Nanobody replacements against ketohydroxyglutarate aldolase

The target was ketohydroxyglutarate aldolase from the Terrabacteria group.

Target sequence: MEDIGVIVTVDDAYLTRIAEVSAALRANGMHIDQALDDIGVITGSIAGTDSRSLANVEGVKAVEPERSFQLPPSDSPIQ

Starting nanobody, numbered sequentially along the chain: EVQLVESGGGLVQPGGSLRLSCAASGFTFSGSPMGWFRQAPGQEREFVALIGPNPSDTDYEDSAKGRFTISRDNAKNTVYLQMNSLKPEDTGVYFCAAYVLDESVDKVKTYWGQGTQVTVSS

The two are predicted to dock like this:
Amino acid sequence: MEDIGVIVTVDDAYLTRIAEVSAALRANGMHIDQALDDIGVITGSIAGTDSRSLANVEGVKAVEPERSFQLPPSDSPIQ
Amino acid sequence: EVQLVESGGGLVQPGGSLRLSCAASGFTFSGSPMGWFRQAPGQEREFVALIGPNPSDTDYEDSAKGRFTISRDNAKNTVYLQMNSLKPEDTGVYFCAAYVLDESVDKVKTYWGQGTQVTVSS
């Protein structure tokens, strides 16, 4: 099962509490790579079946795929 | 109406142990992930530990690994944090967190307890 890279934008009201939003995202299945406090962005990955639940987490403004076009791992690489 | 009540904090010497408890009510405890945070004065709340609805699904911040154990008792609606080998750096107010789906707005909200003070004096 491949995880999907995601970029989470934190609600403006939660910018001073990004660690709390990050933990809520982890509790809802996100593996956190980076929390970029200055711009209110949290990056990471989640199993594809769980990605919609992240948008419902308190403090989350938006959830977007991290560059959704990525060559499949071994399926169709054209190098 | 979600209530989280922490207990078990106190003053302890370095190397000591404490067991924190968080009694929960007002929501379906067994279906909600739970966590512990701590906050030193002048700092943001820092993540300590999480436990999923499945009690074996746990996660810890790096400095807590090997020293702290989060657990839950769904029959008692209680989450615990066993803290061993305590250090002065562990000093702070420890908060219980619950991640609860609020169906009225279709959002997973984070609820916090009032906190319990842990002081590790050198």

All structures were computed rather than measured, so every effect on binding is a prediction.

What p.Asp106Asn+p.Lys107Arg did to predicted binding, relative to the starting baseline, was essentially nothing. In the binder's CDR3, Lys107 had rested against target Asn56, while arginine only grazed target Asn56 and Glu58. Position 106 brushed Asn56 whether acidic or neutral. The baseline was kept.

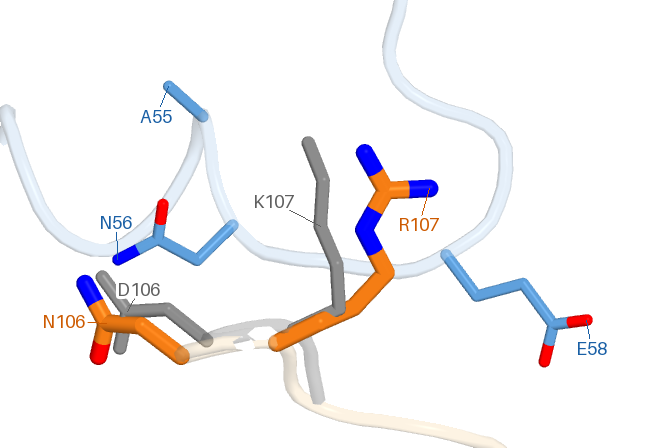
Binder p.Asp106Asn+p.Lys107Arg, with old side chains gray, new ones orange, and target Ala55, Asn56 and Glu58 blue. The close-ups each come from a single predicted structure, whose polar contacts are dashed; only those that persist from model to model count as bonds in the text.

Mutant p.Val105Thr+p.Val108Phe versus the baseline: predicted equivalent. CDR3 position 105 had no stable target contact with either side chain. Binder Val108 had formed backbone-to-backbone hydrogen bonds with target Asn56 and Glu58. Phenylalanine kept these, as main-chain bonding can allow, and also reached target Asn28 without a net benefit.

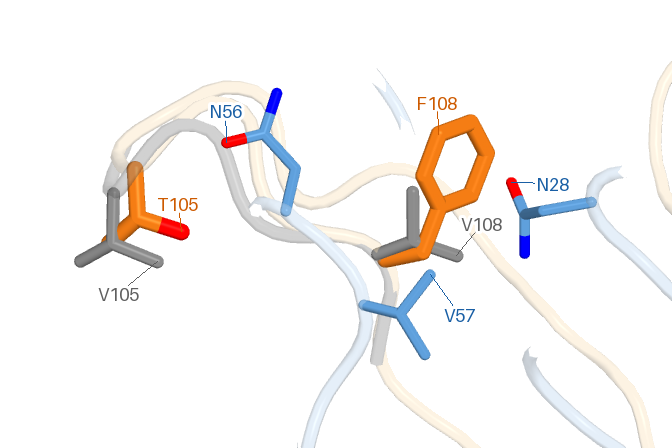
Binder p.Val105Thr+p.Val108Phe with target Asn28, Asn56 and Val57.

Put simply, p.Leu50Phe was predicted to make the binder stick less tightly. Leu50, in CDR2, had lain against target Arg26 and Ala27 on a helix. The mutant could not be placed reliably on the target, so its contacts were unknown. A rigid aromatic ring may have fitted that surface less well.

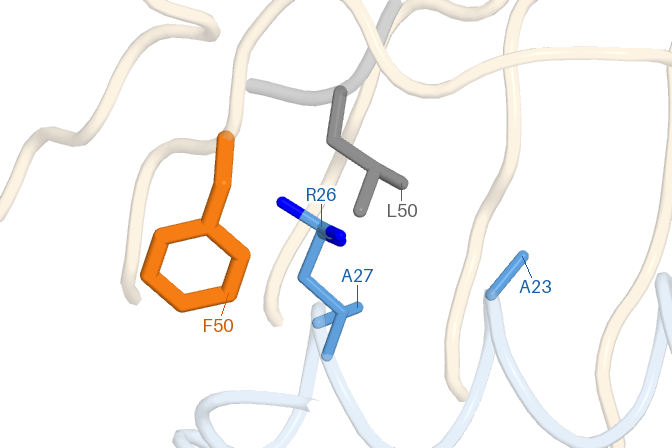
Binder p.Leu50Phe with target Ala23, Arg26 and Ala27.

Taken on its own, p.Tyr99Ile appeared binding-neutral in the prediction. Isoleucine at this CDR3 site covered target Ala24 and Ala27, as tyrosine had. Elsewhere, binder Asp59 lost its salt bridge to target Arg26, and binder Glu44 approached the like-charged target Asp37. Binder Lys109 gained contact with target Glu58, while binder Thr110 traded its hydrogen bond to Glu58 for one to the backbone of target Glu20. Tyrosine was retained.

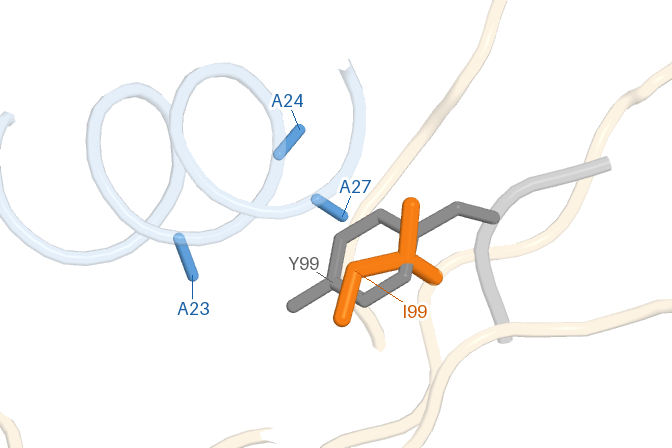
Binder p.Tyr99Ile with target Ala23, Ala24 and Ala27.

What p.Leu50Ile did to modelled binding was reduce it. Leucine's contacts with target Arg26 and Ala27 gave way to an uncertain binding arrangement. Isoleucine has the same size and similar hydrophobicity but branches nearer the backbone, which suggested that shape mattered at this CDR2 position.

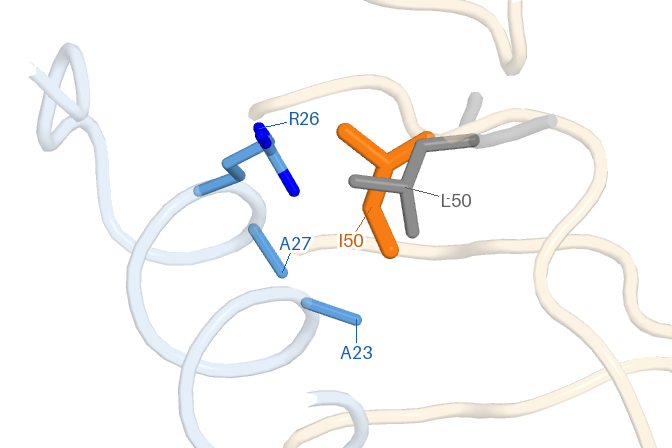
Binder p.Leu50Ile with target Ala23, Arg26 and Ala27.

Mutant p.Asp106Asn+p.Val108Phe versus the baseline: computed to be equivalent. In CDR3, position 106 still only skimmed target Asn56. Phe108 preserved the main-chain bonds to target Asn56 and Glu58 and added packing against target Asn28 and Val57. The extra contact brought no evident gain, and neither replacement was adopted here.

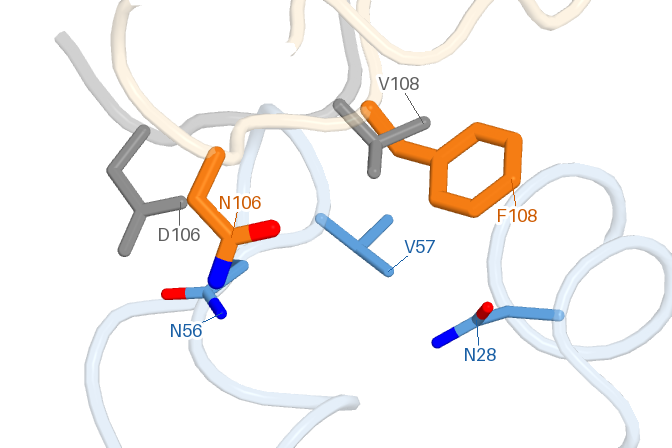
Binder p.Asp106Asn+p.Val108Phe with target Asn28, Asn56 and Val57.

Put simply, p.Leu50Asp loosened the binder's predicted hold. An acid in CDR2 might seem a natural partner for target Arg26, but no dependable bound structure emerged. The short, charged aspartate probably could not replace leucine's nonpolar contact with target Arg26 and Ala27.

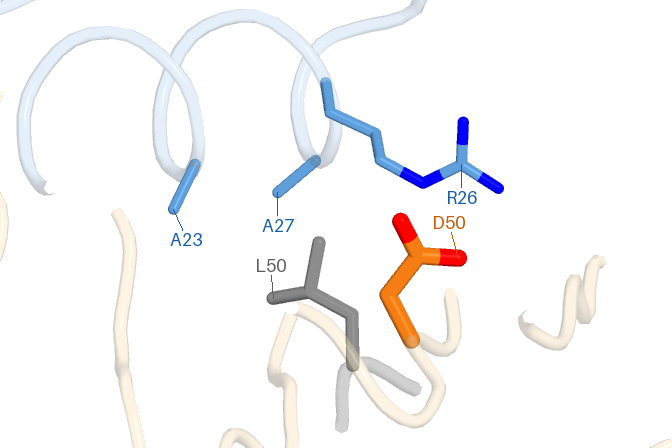
Binder p.Leu50Asp with target Ala23, Arg26 and Ala27.

Taken on its own, p.Pro33Leu appeared to strongly disfavor modelled binding. Pro33, in CDR1, had sat against target Ala27, and the mutant had no trustworthy placement. Proline is compact and restricts the backbone, so leucine may have crowded the helix or altered the loop's shape.

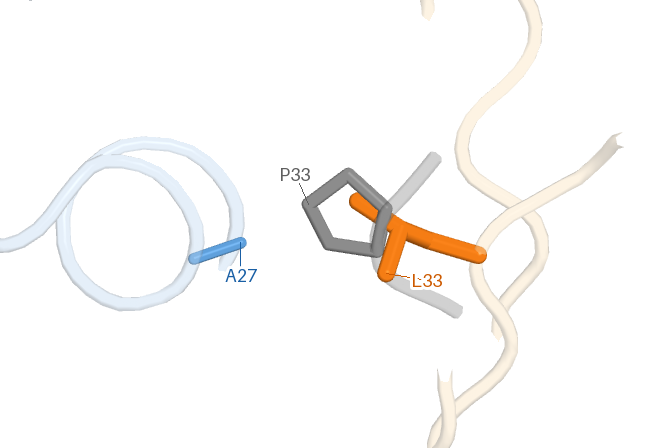
Binder p.Pro33Leu with target Ala27.

What p.Tyr99Lys did to predicted binding was reduce it sharply. The CDR3 tyrosine had covered target Ala24 and Ala27, whereas the lysine mutant's position on the target was unresolved. Since isoleucine had been tolerated, the likely problem was placing a charge against alanine methyl groups, which cannot compensate for the water it must shed.

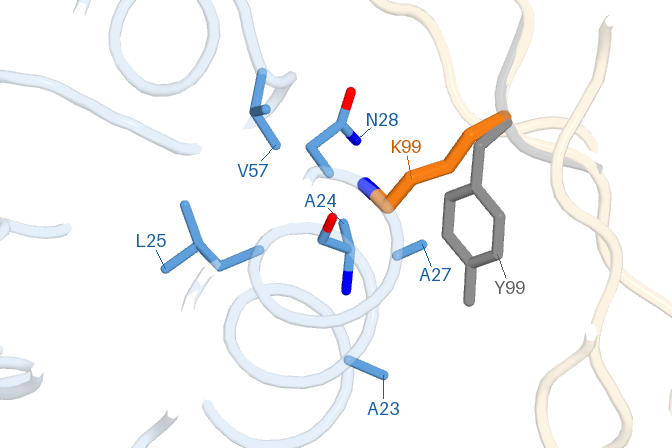
Binder p.Tyr99Lys laid onto the baseline's pose, with target Ala23, Ala24, Ala27 and Asn28 among the residues drawn.

Mutant p.Pro33Tyr+p.Leu50Phe versus the baseline: predicted far worse. Aromatic rings replaced the CDR1 and CDR2 residues that had met at target Ala27, and no reliable complex resulted. Crowding was plausible. Phe50 had already been unfavorable alone, but Tyr33 was never tested by itself.

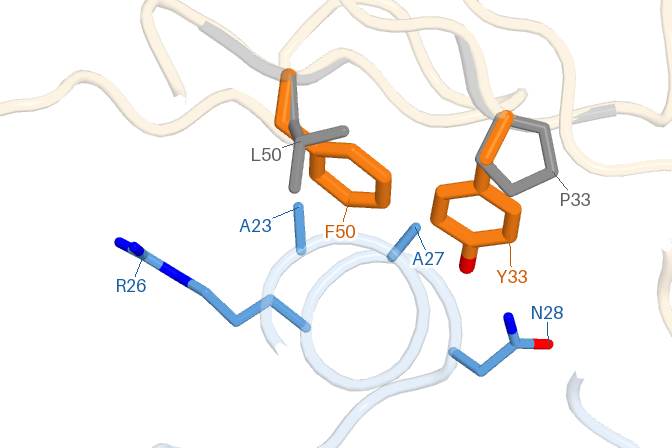
Binder p.Pro33Tyr+p.Leu50Phe laid onto the baseline's pose, with target Ala23, Arg26, Ala27 and Asn28.

Put simply, p.Gly52Gln was predicted to make the binder stick more tightly. Gly52, in CDR2, had made no lasting target contact. Glutamine hydrogen-bonded to the backbone of target Arg26 and Ala27, and binder Lys109 gained contact with target Glu58. The amide's reach probably let it use main-chain polar groups that glycine could not. This mutant became the baseline.

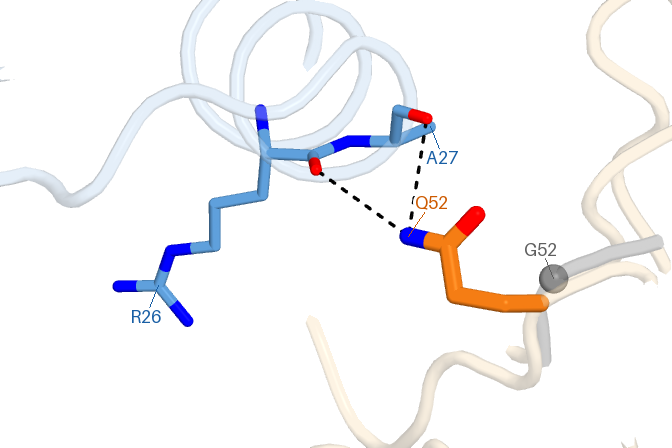
Binder p.Gly52Gln with target Arg26 and Ala27.

Taken as a pair, p.Asp106Asn+p.Lys107Ile appeared to favor computed binding. In CDR3, Ile107 lay against both target Asn56 and Glu58, where lysine had engaged only Asn56. Position 106 remained a glancing contact. Broader packing by the branched side chain was a reasonable explanation, though neither replacement was isolated. Both joined Gln52 in the baseline.

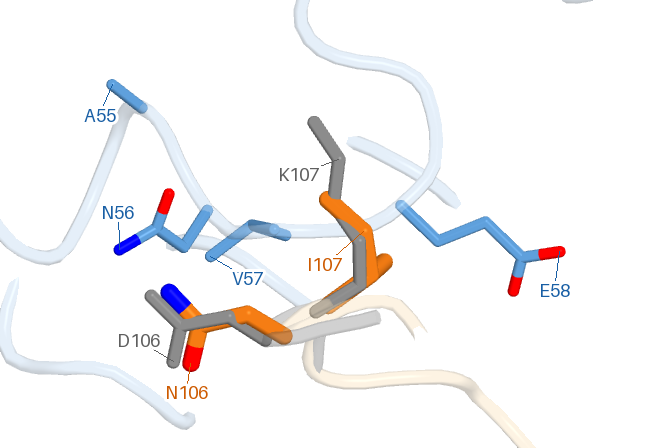
Binder p.Asp106Asn+p.Lys107Ile with target Ala55, Asn56, Val57 and Glu58.

What p.Tyr99Phe+p.Asn106Tyr did to predicted binding was reduce it greatly. In CDR3, Phe99 still covered target Ala23, Ala24 and Ala27, and Tyr106 made fuller contact with target Asn56. However, binder Pro33, Phe37 and Phe47 lost their contacts with target Ala27, Glu20 and Ala23, respectively. The binder may have shifted on the helix, but the missing hydroxyl and the added ring could not be separated as causes.

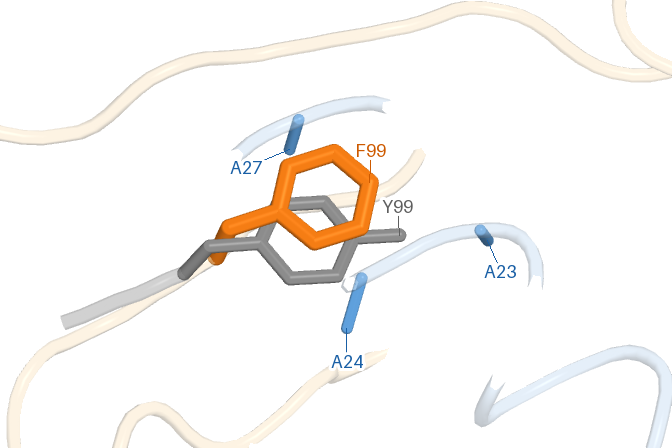
Binder p.Tyr99Phe with target Ala23, Ala24 and Ala27.

Mutant p.Gln52Gly+p.Glu103Arg versus the baseline: predicted worse. Restoring glycine in CDR2 removed the hydrogen bonds to the backbone of target Arg26 and Ala27. CDR3 position 103 made no stable target contact with either charge. The earlier gain from Gln52 alone pointed to its loss as the cause, although the charge reversal could have contributed.

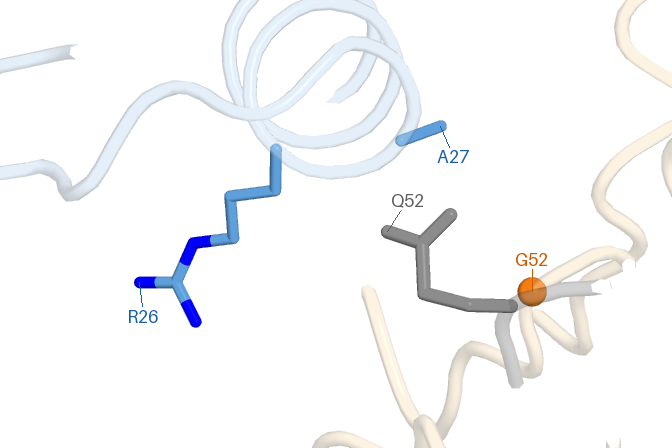
Binder p.Gln52Gly with target Arg26 and Ala27.

Put simply, p.Val108Leu was predicted to make the binder stick much less tightly. Leucine retained this CDR3 position's backbone bonds to target Asn56 and Glu58 and added contact with target Asn28. The contacts did not explain the drop. Nor did size alone, since the larger phenylalanine had been tolerated in earlier paired mutants.

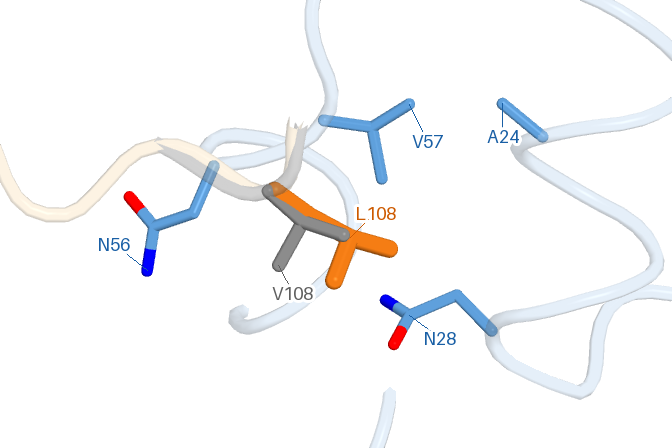
Binder p.Val108Leu with target Ala24, Asn28, Asn56 and Val57.

Taken together, p.Asp59Lys+p.Lys109Tyr appeared to strongly disfavor modelled binding. Asp59 in CDR2 had formed a salt bridge with target Arg26, and Lys109 in CDR3 had leaned on target Glu58. The mutant's bound arrangement was uncertain. Setting a positive charge near the arginine and removing one near the glutamate could both have hurt.

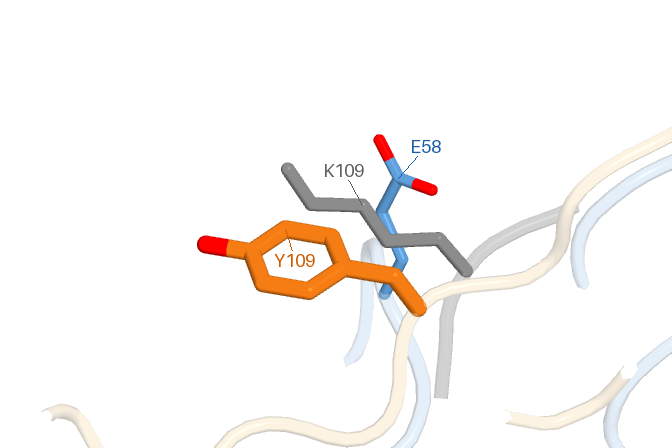
Binder p.Lys109Tyr with target Glu58.

What p.Leu50Asp did to predicted binding, now on the updated baseline, was reduce it severely. This time the contacts could be read: the CDR2 aspartate only grazed target Arg26 and Ala27, where leucine had packed, and binder Gln52 lost its bond to the Arg26 backbone. Leucine thus seemed both to cover the helix and to support a neighboring polar contact.

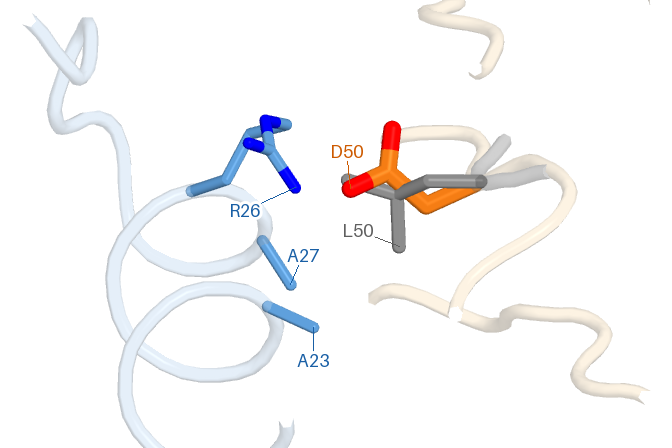
Binder p.Leu50Asp with target Ala23, Arg26 and Ala27.

Mutant p.Leu101Arg+p.Val108Leu versus the baseline: predicted better. In CDR3, Leu101 had lacked a stable target contact, whereas arginine hydrogen-bonded to target Asn28. Leu108 kept its backbone bonds and nestled against target Asn28 and Val57. Because Leu108 alone had fared far worse on the same baseline, Arg101 made the difference, perhaps by anchoring the loop through its long polar side chain. Arg101 was not tested with Val108. Both replacements were carried forward.

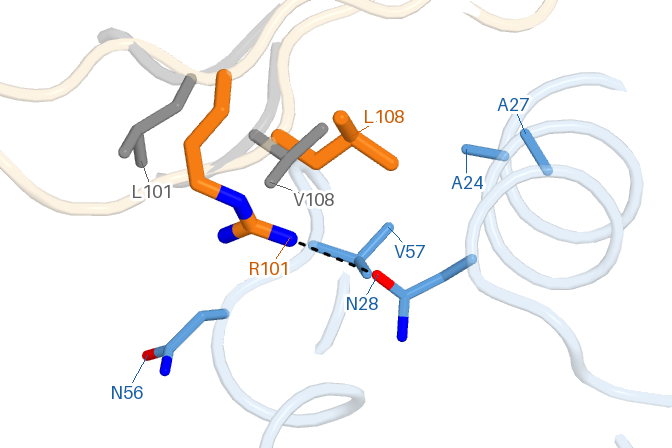
Binder p.Leu101Arg+p.Val108Leu with target Ala24, Ala27, Asn28, Asn56 and Val57.

Put simply, p.Glu103Ser was predicted to leave the binder sticking about as before. Neither side chain at this CDR3 position engaged the target consistently, which probably explained why removing the charge mattered little. Glu103 was retained.

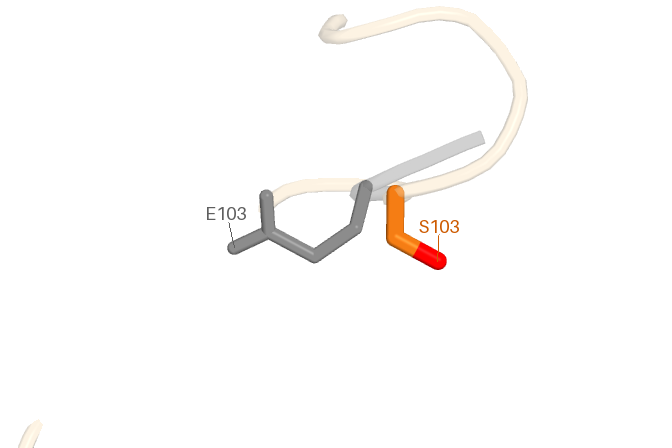
Binder p.Glu103Ser, with no target residue near enough to be drawn.

The best design overall was p.Gly52Gln+p.Leu101Arg+p.Asp106Asn+p.Lys107Ile+p.Val108Leu. Its predicted binding was far better than that of the starting nanobody, and its interface was modelled with confidence.

Final sequence: EVQLVESGGGLVQPGGSLRLSCAASGFTFSGSPMGWFRQAPGQEREFVALIQPNPSDTDYEDSAKGRFTISRDNAKNTVYLQMNSLKPEDTGVYFCAAYVRDESVNILKTYWGQGTQVTVSS

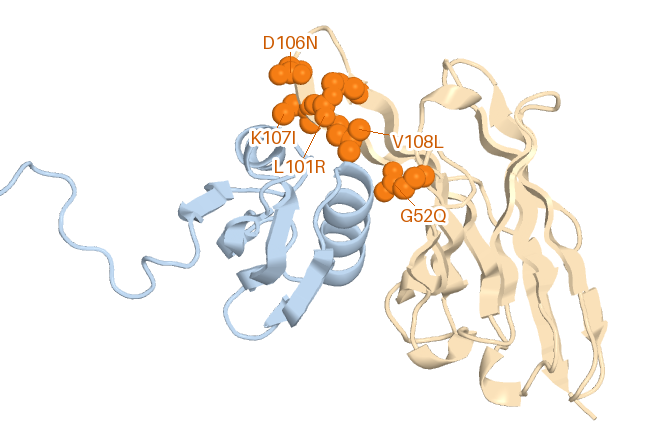
The whole final complex, with the target pale blue, the binder pale orange, and side chains that differ from the start as orange spheres.

The predictions favored a binder that covered the target's alanine-rich helix with well-fitted, largely nonpolar side chains. Binder Pro33 met target Ala27, and Leu50 lay across target Arg26 and Ala27. Binder Tyr99 covered target Ala23, Ala24 and Ala27, with isoleucine tolerated there in the starting design. The framework aromatics Phe37, Phe47 and Trp112 extended this surface over target Ala19, Glu20 and Ala23.

Around that patch, the predictions favored polar binder residues with specific partners: an acid at 59 for target Arg26, glutamine at 52 for that arginine's backbone, and arginine at 101 for target Asn28. Along target Asn56 to Glu58, they favored backbone hydrogen bonds from binder positions 108 and 110, with aliphatic packing from Ile107, which was introduced together with Asn106. Leucine at 108 was favorable only in combination with Arg101.

On the binder, the predictions argued against enlarging Pro33, changing the shape or polarity of Leu50, putting lysine at 99, or giving up Gln52. They also disfavored the pairs Phe99 with Tyr106 and Lys59 with Tyr109. An added contact was not enough by itself, and predicted gains came when the existing packing on the helix was preserved.